# Shaping an antibody interface against UspA

The target is universal stress protein UspA from Micromonosporaceae, possibly a single domain of it. The site spans its arginine-rich N-terminal loop, neighbouring strands and loops, and part of a helix.

Target sequence: MVQREGRITGGFRDTDIVVGVDGSPSSKAALRWALAQARRTGARVQAVTSWEYPAYYGMGAVVPYEDFAATAGKILSESVQEALGVDEPDVPVLETVVAGHAAQVLIDKSAHAGLLVVGSRGHGAFTGTLLGSVSQHCAQHAHCPVVVVRGKG

Starting antibody Fv: VH: QVQLVQSGAEVKKPGSSVKVSCKASGGTFRGYFLHWVRQAPGQGLEWMGEIDGHDGITDYNQRFKGRVTITADESTSTAYMELSSLRSEDTAVYYCARPKPNRPGGGLEIWGQGTLVTVSS VL: DIVMTQTPLSLSVTPGQPASISCRSSQSLLDETPYTPLHWYLQKPGQSPQLLIYEVSNRASGVPDRFSGSGSGTDFTLKISRVEAEDVGVYYCMQSLEGPSTFGQGTKLEIK

Backbone model:
Amino acid sequence: MVQREGRITGGFRDTDIVVGVDGSPSSKAALRWALAQARRTGARVQAVTSWEYPAYYGMGAVVPYEDFAATAGKILSESVQEALGVDEPDVPVLETVVAGHAAQVLIDKSAHAGLLVVGSRGHGAFTGTLLGSVSQHCAQHAHCPVVVVRGKG
Amino acid sequence: QVQLVQSGAEVKKPGSSVKVSCKASGGTFRGYFLHWVRQAPGQGLEWMGEIDGHDGITDYNQRFKGRVTITADESTSTAYMELSSLRSEDTAVYYCARPKPNRPGGGLEIWGQGTLVTVSS
Amino acid sequence: DIVMTQTPLSLSVTPGQPASISCRSSQSLLDETPYTPLHWYLQKPGQSPQLLIYEVSNRASGVPDRFSGSGSGTDFTLKISRVEAEDVGVYYCMQSLEGPSTFGQGTKLEIK
Repeated sequence: MVQREGRITGGFRDTDIVVGVDGSPSSKAALRWALAQARRTGARVQAVTSWEYPAYYGMGAVVPYEDFAATAGKILSESVQEALGVDEPDVPVLETVVAGHAAQVLIDKSAHAGLLVVGSRGHGAFTGTLLGSVSQHCAQHAHCPVVVVRGKG
Repeated sequence: QVQLVQSGAEVKKPGSSVKVSCKASGGTFRGYFLHWVRQAPGQGLEWMGEIDGHDGITDYNQRFKGRVTITADESTSTAYMELSSLRSEDTAVYYCARPKPNRPGGGLEIWGQGTLVTVSS
Repeated sequence: DIVMTQTPLSLSVTPGQPASISCRSSQSLLDETPYTPLHWYLQKPGQSPQLLIYEVSNRASGVPDRFSGSGSGTDFTLKISRVEAEDVGVYYCMQSLEGPSTFGQGTKLEIK
């Protein structure tokens, strides 16, 4: 959880839709599906991207971690803008970047959402499988209904 | 294009209240943050508070806490700022504004035209 | 409250020349998010403020590329590579890391 001291944070409701975004075609398809659903139901979309240090990073003099967080934020913002296709969205979208493992971040967010939407694969998914590891884990462990969106973005 | 259209100028006596409206034209406040900022004549900008259009939770500048109330009506896409116990130093132009990107701490991209409130004895 | 200090408070610039405005915060604006919440606005005479730069360096929609922002931590800069007549007005920086959000004092830009 990232908090700004003395600032309100966005609340989650049972009607909110959380969608995992990693910039992959599958996640962009998931985002577009979530936006279409939100148009029909009046839900707010919480577009979530996670990041973590690559495994090769040492524990000593760490490169400023905003480099990785900033990259994640850019991917998220570009993905949302691409999916909306216009400058003024007709669906409220809140962009959230969280440090952590993607599946766990999404599972935690699902505890405060009405629907979790994920792409069937991410950047690291093997060709020939129906679900990547993140979507499989979310489907098994999420705290709300899960939609797995197939297709390219 | 979304525009924020504010209510007209008001002249008030000390000790009274004013309620300024801000209507989203061509869009909605649902799920968006909305801020209020004021500017006294010849002076800089002063943040008054914000509301999360999703859950109605507000945050106020402590300088105004107790005198400022920010509300929103989703059915009419209209937000309100009420300032009570008016003093002459509350004479200012009052703006509503909406951030981009839509998140806590976002930059305020869309501004209303401003509402002049004059407090005179 | 975080205090935002702008320098200079007034600028007089020959058209076509560059301009630079500094904004310093009383504490670091870095946190756990990738979004350093430091923004720049222009208020042209008789108008509402308009967003120029958000989150340090991102130009708002429709803002010419002669405007750029930079900085980190406590020190931030807005640059105009070539000042034009339409750039006249008061420039404000703003932090939105902590409530209350706070603005710098403003920098009035005029054409010589």

Antibody residues are marked HC (heavy chain) or LC (light chain), and unmarked residues belong to the target. Numbering is sequential along each chain. All structures and outcomes here are computed, not measured, with each design judged at its modelled interface.

## Around target R7 and I8

What does HC G106A + LC S101D do to binding? HC G106 in CDR3 has no stable target contact, while LC S101 in CDR3 hydrogen-bonds to R7.

Enhanced binding is predicted, and this design becomes the parent sequence. LC D101 forms a salt bridge with R7, while HC A106 still lacks a lasting contact. HC F33 also gains packing on L94, and HC P104 on R7. Pairing a carboxylate with arginine plausibly helps, although neither mutation is tested alone.

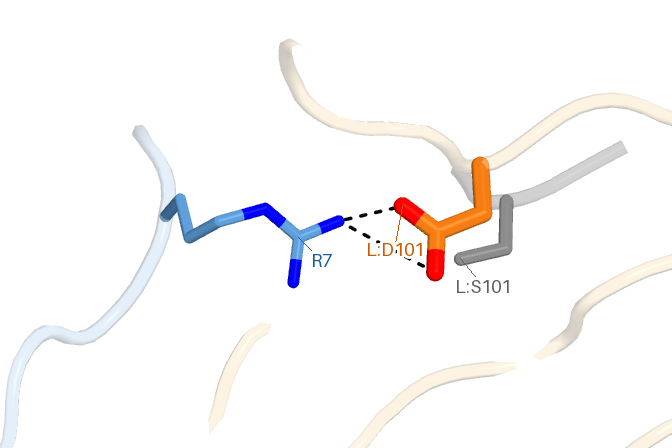
LC S101D beside R7, with the old side chain gray, the new one orange and target residues blue. Each close-up shows one of several predicted models, with close polar atoms joined by dashes; the discussion ignores those that don't recur across predictions.

Which way does LC E98Q + LC G99Y shift affinity? Both CDR3 residues only graze R7.

Neither way: predicted affinity is about unchanged, and the parent sequence stays. LC Y99 lies against R7 and the pose shifts. HC D52 gains a salt bridge with R13, but HC F33 and HC E50 leave I8, so gains and losses may cancel.

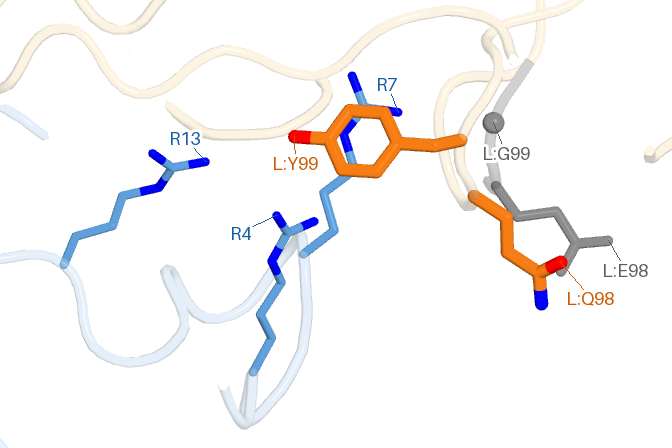
LC E98Q + LC G99Y with target R4, R7 and R13.

Could HC F33Y weaken the interaction? This CDR1 phenylalanine rests against I8, G10 and L94.

Yes, weaker binding is predicted, and the mutation is dropped. The tyrosine keeps only L94, the pose moves, and the backbone hydrogen bonds from HC H54 to R13 and LC S96 to R7 disappear. The added hydroxyl may fit poorly in this largely nonpolar spot.

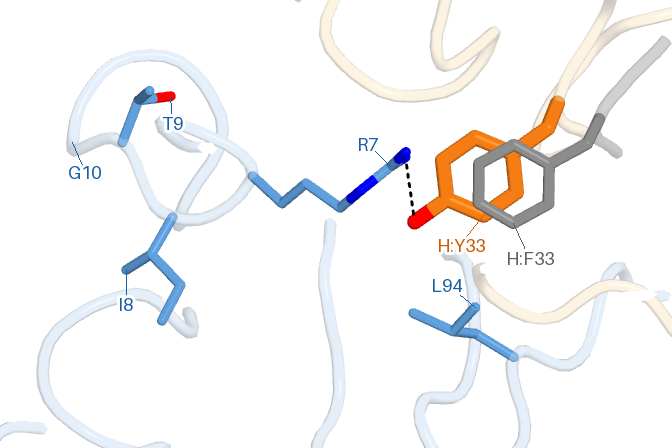
HC F33Y with target I8, T9, G10 and L94.

What is the consequence of LC E98Q alone? The glutamate makes only glancing contact with R7.

Binding is predicted to be essentially unaltered, so the parent sequence stands. The glutamine finds no stable partner, suggesting that this charge matters little.

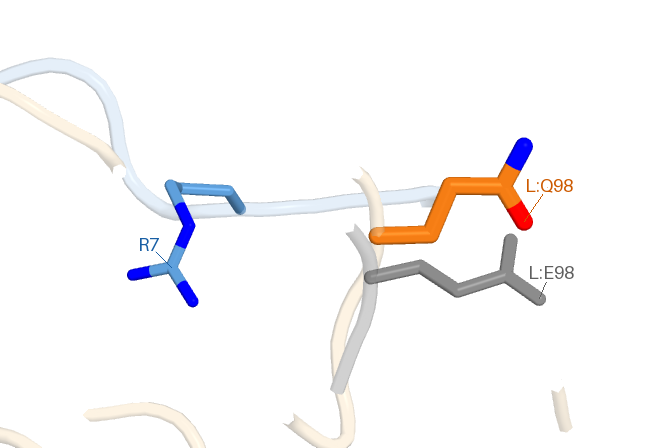
LC E98Q with target R7.

## HC CDR2 and LC CDR3

In which direction does HC H54L + LC G99Y move affinity? HC H54 in CDR2 touches R13, D16 and R44, with a hydrogen bond to D16 and a backbone hydrogen bond to R13. LC G99 just brushes R7.

Downward: predicted affinity drops, and neither mutation is kept. HC L54 retains only R44, LC Y99 meets R7, and HC N102 loses its backbone hydrogen bond with E95. Leucine cannot reproduce histidine's side-chain hydrogen bonding, which may contribute.

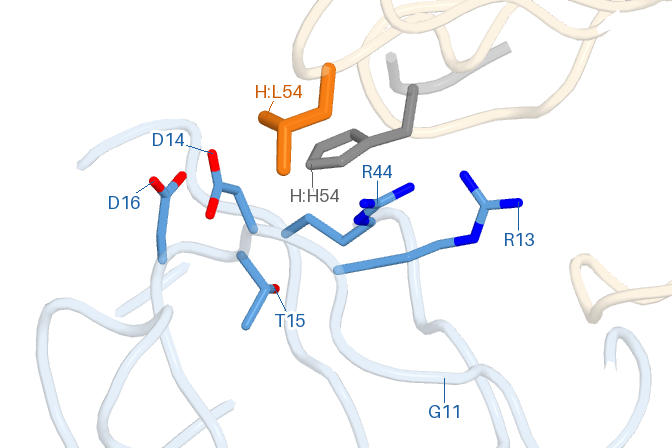
HC H54L with target R13, D14, T15, D16 and R44.

Could HC H54L + LC E98Q loosen binding? Again the histidine engages R13, D16 and R44, while the glutamate scarcely reaches R7.

Yes, predicted binding is far weaker, and the parent sequence stays. The leucine packs against R13 and R44 without hydrogen bonds, and LC Q98 contacts E5. Since LC E98Q alone is neutral, HC H54L is the likelier cause. The contacts do not explain why this loss exceeds the previous one.

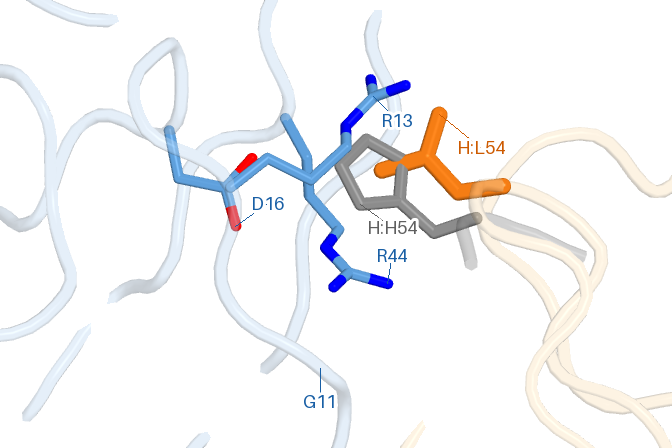
HC H54L with target G11, R13, D16 and R44.

How does HC D59P + LC S96P affect binding? HC D59 in CDR2 skims G6, R7 and I8, and LC S96 in CDR3 makes a backbone hydrogen bond to R7.

Greatly reduced binding is predicted, and the pair is discarded. The antibody can no longer be placed reliably on the target. Proline restricts the backbone and lacks an amide hydrogen, so either mutation could distort its CDR.

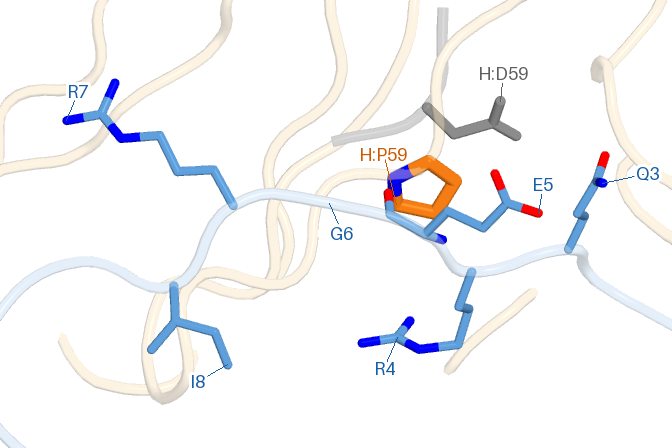
HC D59P with target residues Q3 through I8.

## HC CDR1 and CDR3

Which way does HC G31V shift affinity? This CDR1 glycine hydrogen-bonds to R44 through its backbone.

Upward: predicted affinity rises sharply, and this becomes the parent sequence. The valine trades that bond for packing against V91 and P92. In the shifted pose, HC T28 reaches D90, while HC F33 and HC E50 move from I8 to T9. HC H54 loses its backbone bond to R13, so that bond appears dispensable. A small branched side chain probably suits the nonpolar patch, and the rearrangement may add to the gain.

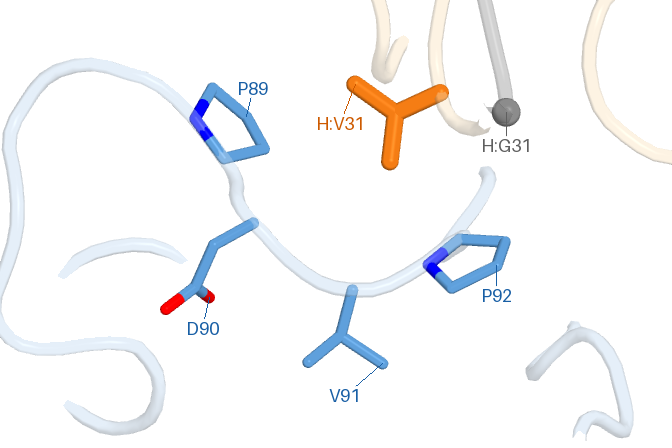
HC G31V with target P89, D90, V91 and P92, the old binder laid onto the new pose.

Could HC V31T + HC N102G weaken the interaction? HC V31 sits on V91 and P92. HC N102 in CDR3 contacts P89, V93 and E95, and pairs backbone to backbone with E95.

Unlikely: predicted binding stays similar, and the parent sequence is retained. Threonine, shaped much like valine, keeps both contacts and adds P89. Glycine loses the packing but preserves the backbone bond, and HC R103 gains a salt bridge with E95. Both mutations may be tolerated, or their effects may offset each other.

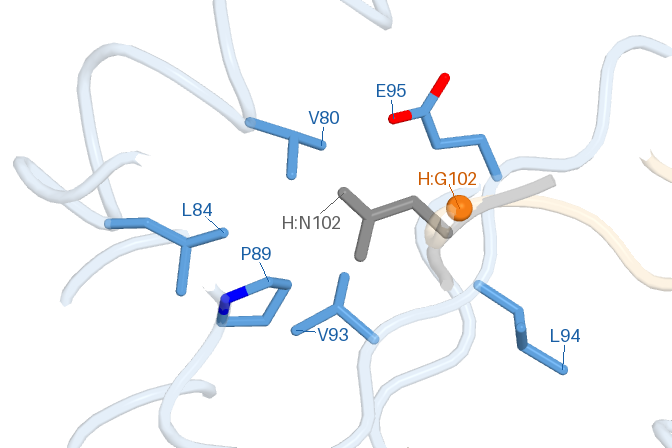
HC N102G with target P89, V93, L94 and E95.

## Charged contacts and the N-terminal loop

What does HC D52S do to binding? This CDR2 aspartate forms a salt bridge with R44.

Strongly reduced binding is predicted, so the aspartate stays. Serine makes no lasting contact, the pose shifts, and HC E50 slips from T9 to I8. The charge pair probably helps hold CDR2 in position.

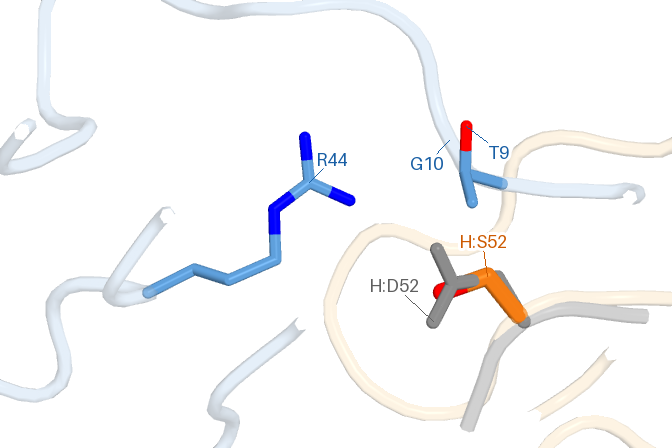
HC D52S with target T9, G10 and R44.

Where does LC E55V + LC D101W take affinity? LC E55 in CDR2 has no consistent target contact, whereas LC D101 now forms salt bridges with both R4 and R7.

Downward: predicted affinity falls steeply, and the parent sequence stands. No dependable binding pose emerges. Replacing an acid between two arginines with a bulky, neutral ring system is a plausible cause, but LC E55V could also contribute.

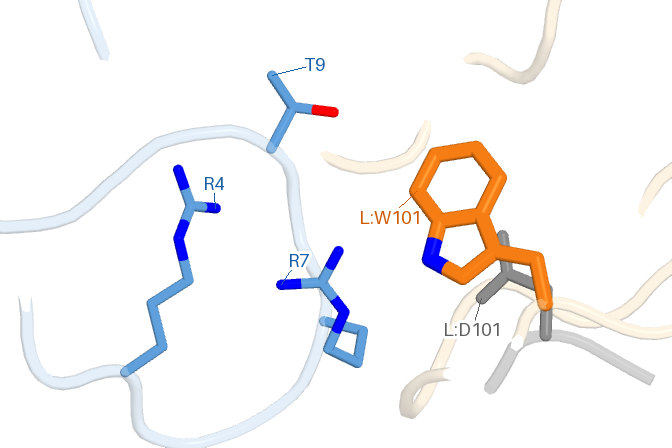
LC D101W with target R4, R7 and T9.

Could HC H54E + HC R98H weaken binding? HC H54 now lies against R44 and P92, and HC R98 in CDR3 forms a salt bridge with E88.

Yes, it is predicted to weaken greatly, and both are dropped. The modelled placement is too uncertain to assign contacts. Shorter, mostly neutral histidine would struggle to pair with E88, while glutamate adds charge beside acidic HC D52 and HC D55. Either could be responsible.

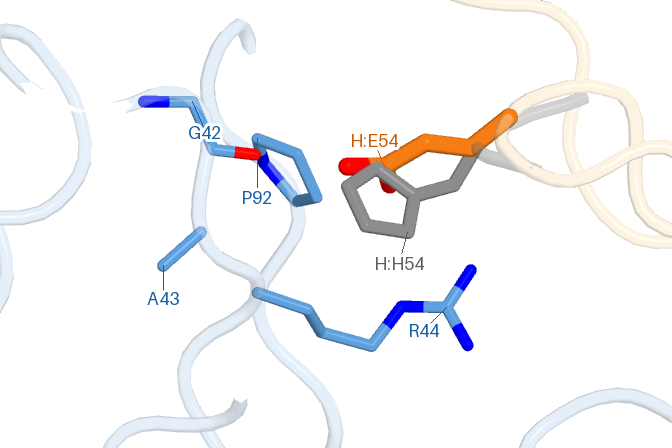
HC H54E with target G42, A43, R44 and P92, the variant laid onto the parent's pose.

What is the consequence of LC S96F? In the current parent sequence, this serine only grazes R4.

Reduced binding is predicted, and serine is kept. Phenylalanine packs against R7 and makes a backbone hydrogen bond to it, but HC F33 loses G10 and HC D59 loses its hydrogen bond to the I8 backbone. The ring may nudge the target loop away from these partners.

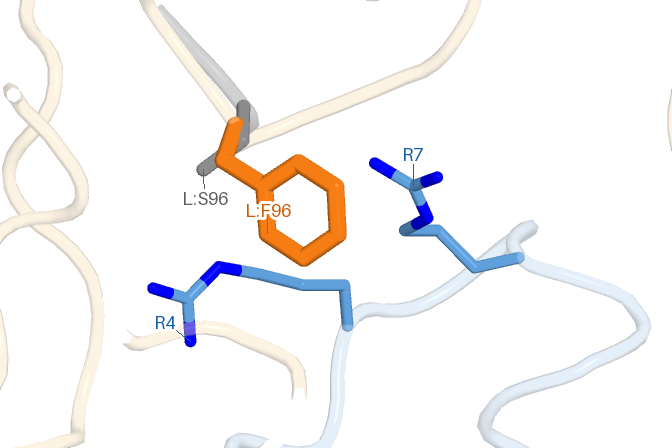
LC S96F with target R4 and R7.

In which direction does HC I57Y move affinity? This CDR2 isoleucine leans on I8.

Downward: predicted affinity drops sharply, and the parent sequence stays. Tyrosine contacts R4 instead, HC F33 and HC E50 lose packing on T9, and the bond from HC D59 to I8 breaks. The larger side chain probably disturbs a close fit along the loop.

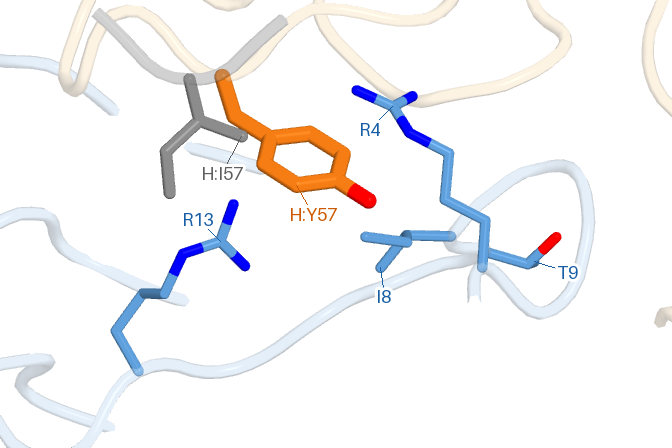
HC I57Y with target R4, I8, T9 and R13.

## What UspA wants from a binder

The best design carries HC G31V + HC G106A + LC S101D. It is predicted to bind far better than the start, with a confidently modelled interface.

Final sequence: VH: QVQLVQSGAEVKKPGSSVKVSCKASGGTFRVYFLHWVRQAPGQGLEWMGEIDGHDGITDYNQRFKGRVTITADESTSTAYMELSSLRSEDTAVYYCARPKPNRPGAGLEIWGQGTLVTVSS VL: DIVMTQTPLSLSVTPGQPASISCRSSQSLLDETPYTPLHWYLQKPGQSPQLLIYEVSNRASGVPDRFSGSGSGTDFTLKISRVEAEDVGVYYCMQSLEGPDTFGQGTKLEIK

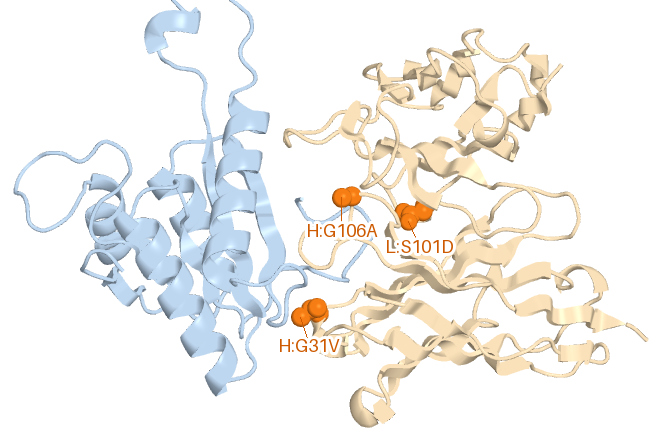
The final complex, with the target pale blue, the binder pale orange and side chains that differ from the start as orange spheres.

The predictions favor acids facing the target's arginines: HC D52 at R44, and LC D101 alongside HC E50 at R4 and R7. They also support keeping basic HC R98 opposite E88, although among these only HC D52 is tested alone.

For packing, they favor a small branched residue at HC 31 against V91 and P92, phenylalanine at HC 33 against T9, G10 and L94, histidine at HC 54 beside R44, and isoleucine at HC 57 on I8. LC 98 accepts glutamate or glutamine.

They disfavor removing the salt bridges to R4, R7, R44 and E88, placing tyrosine at HC 33 or HC 57, and placing phenylalanine at LC 96. Prolines introduced together at HC 59 and LC 96 also fare poorly.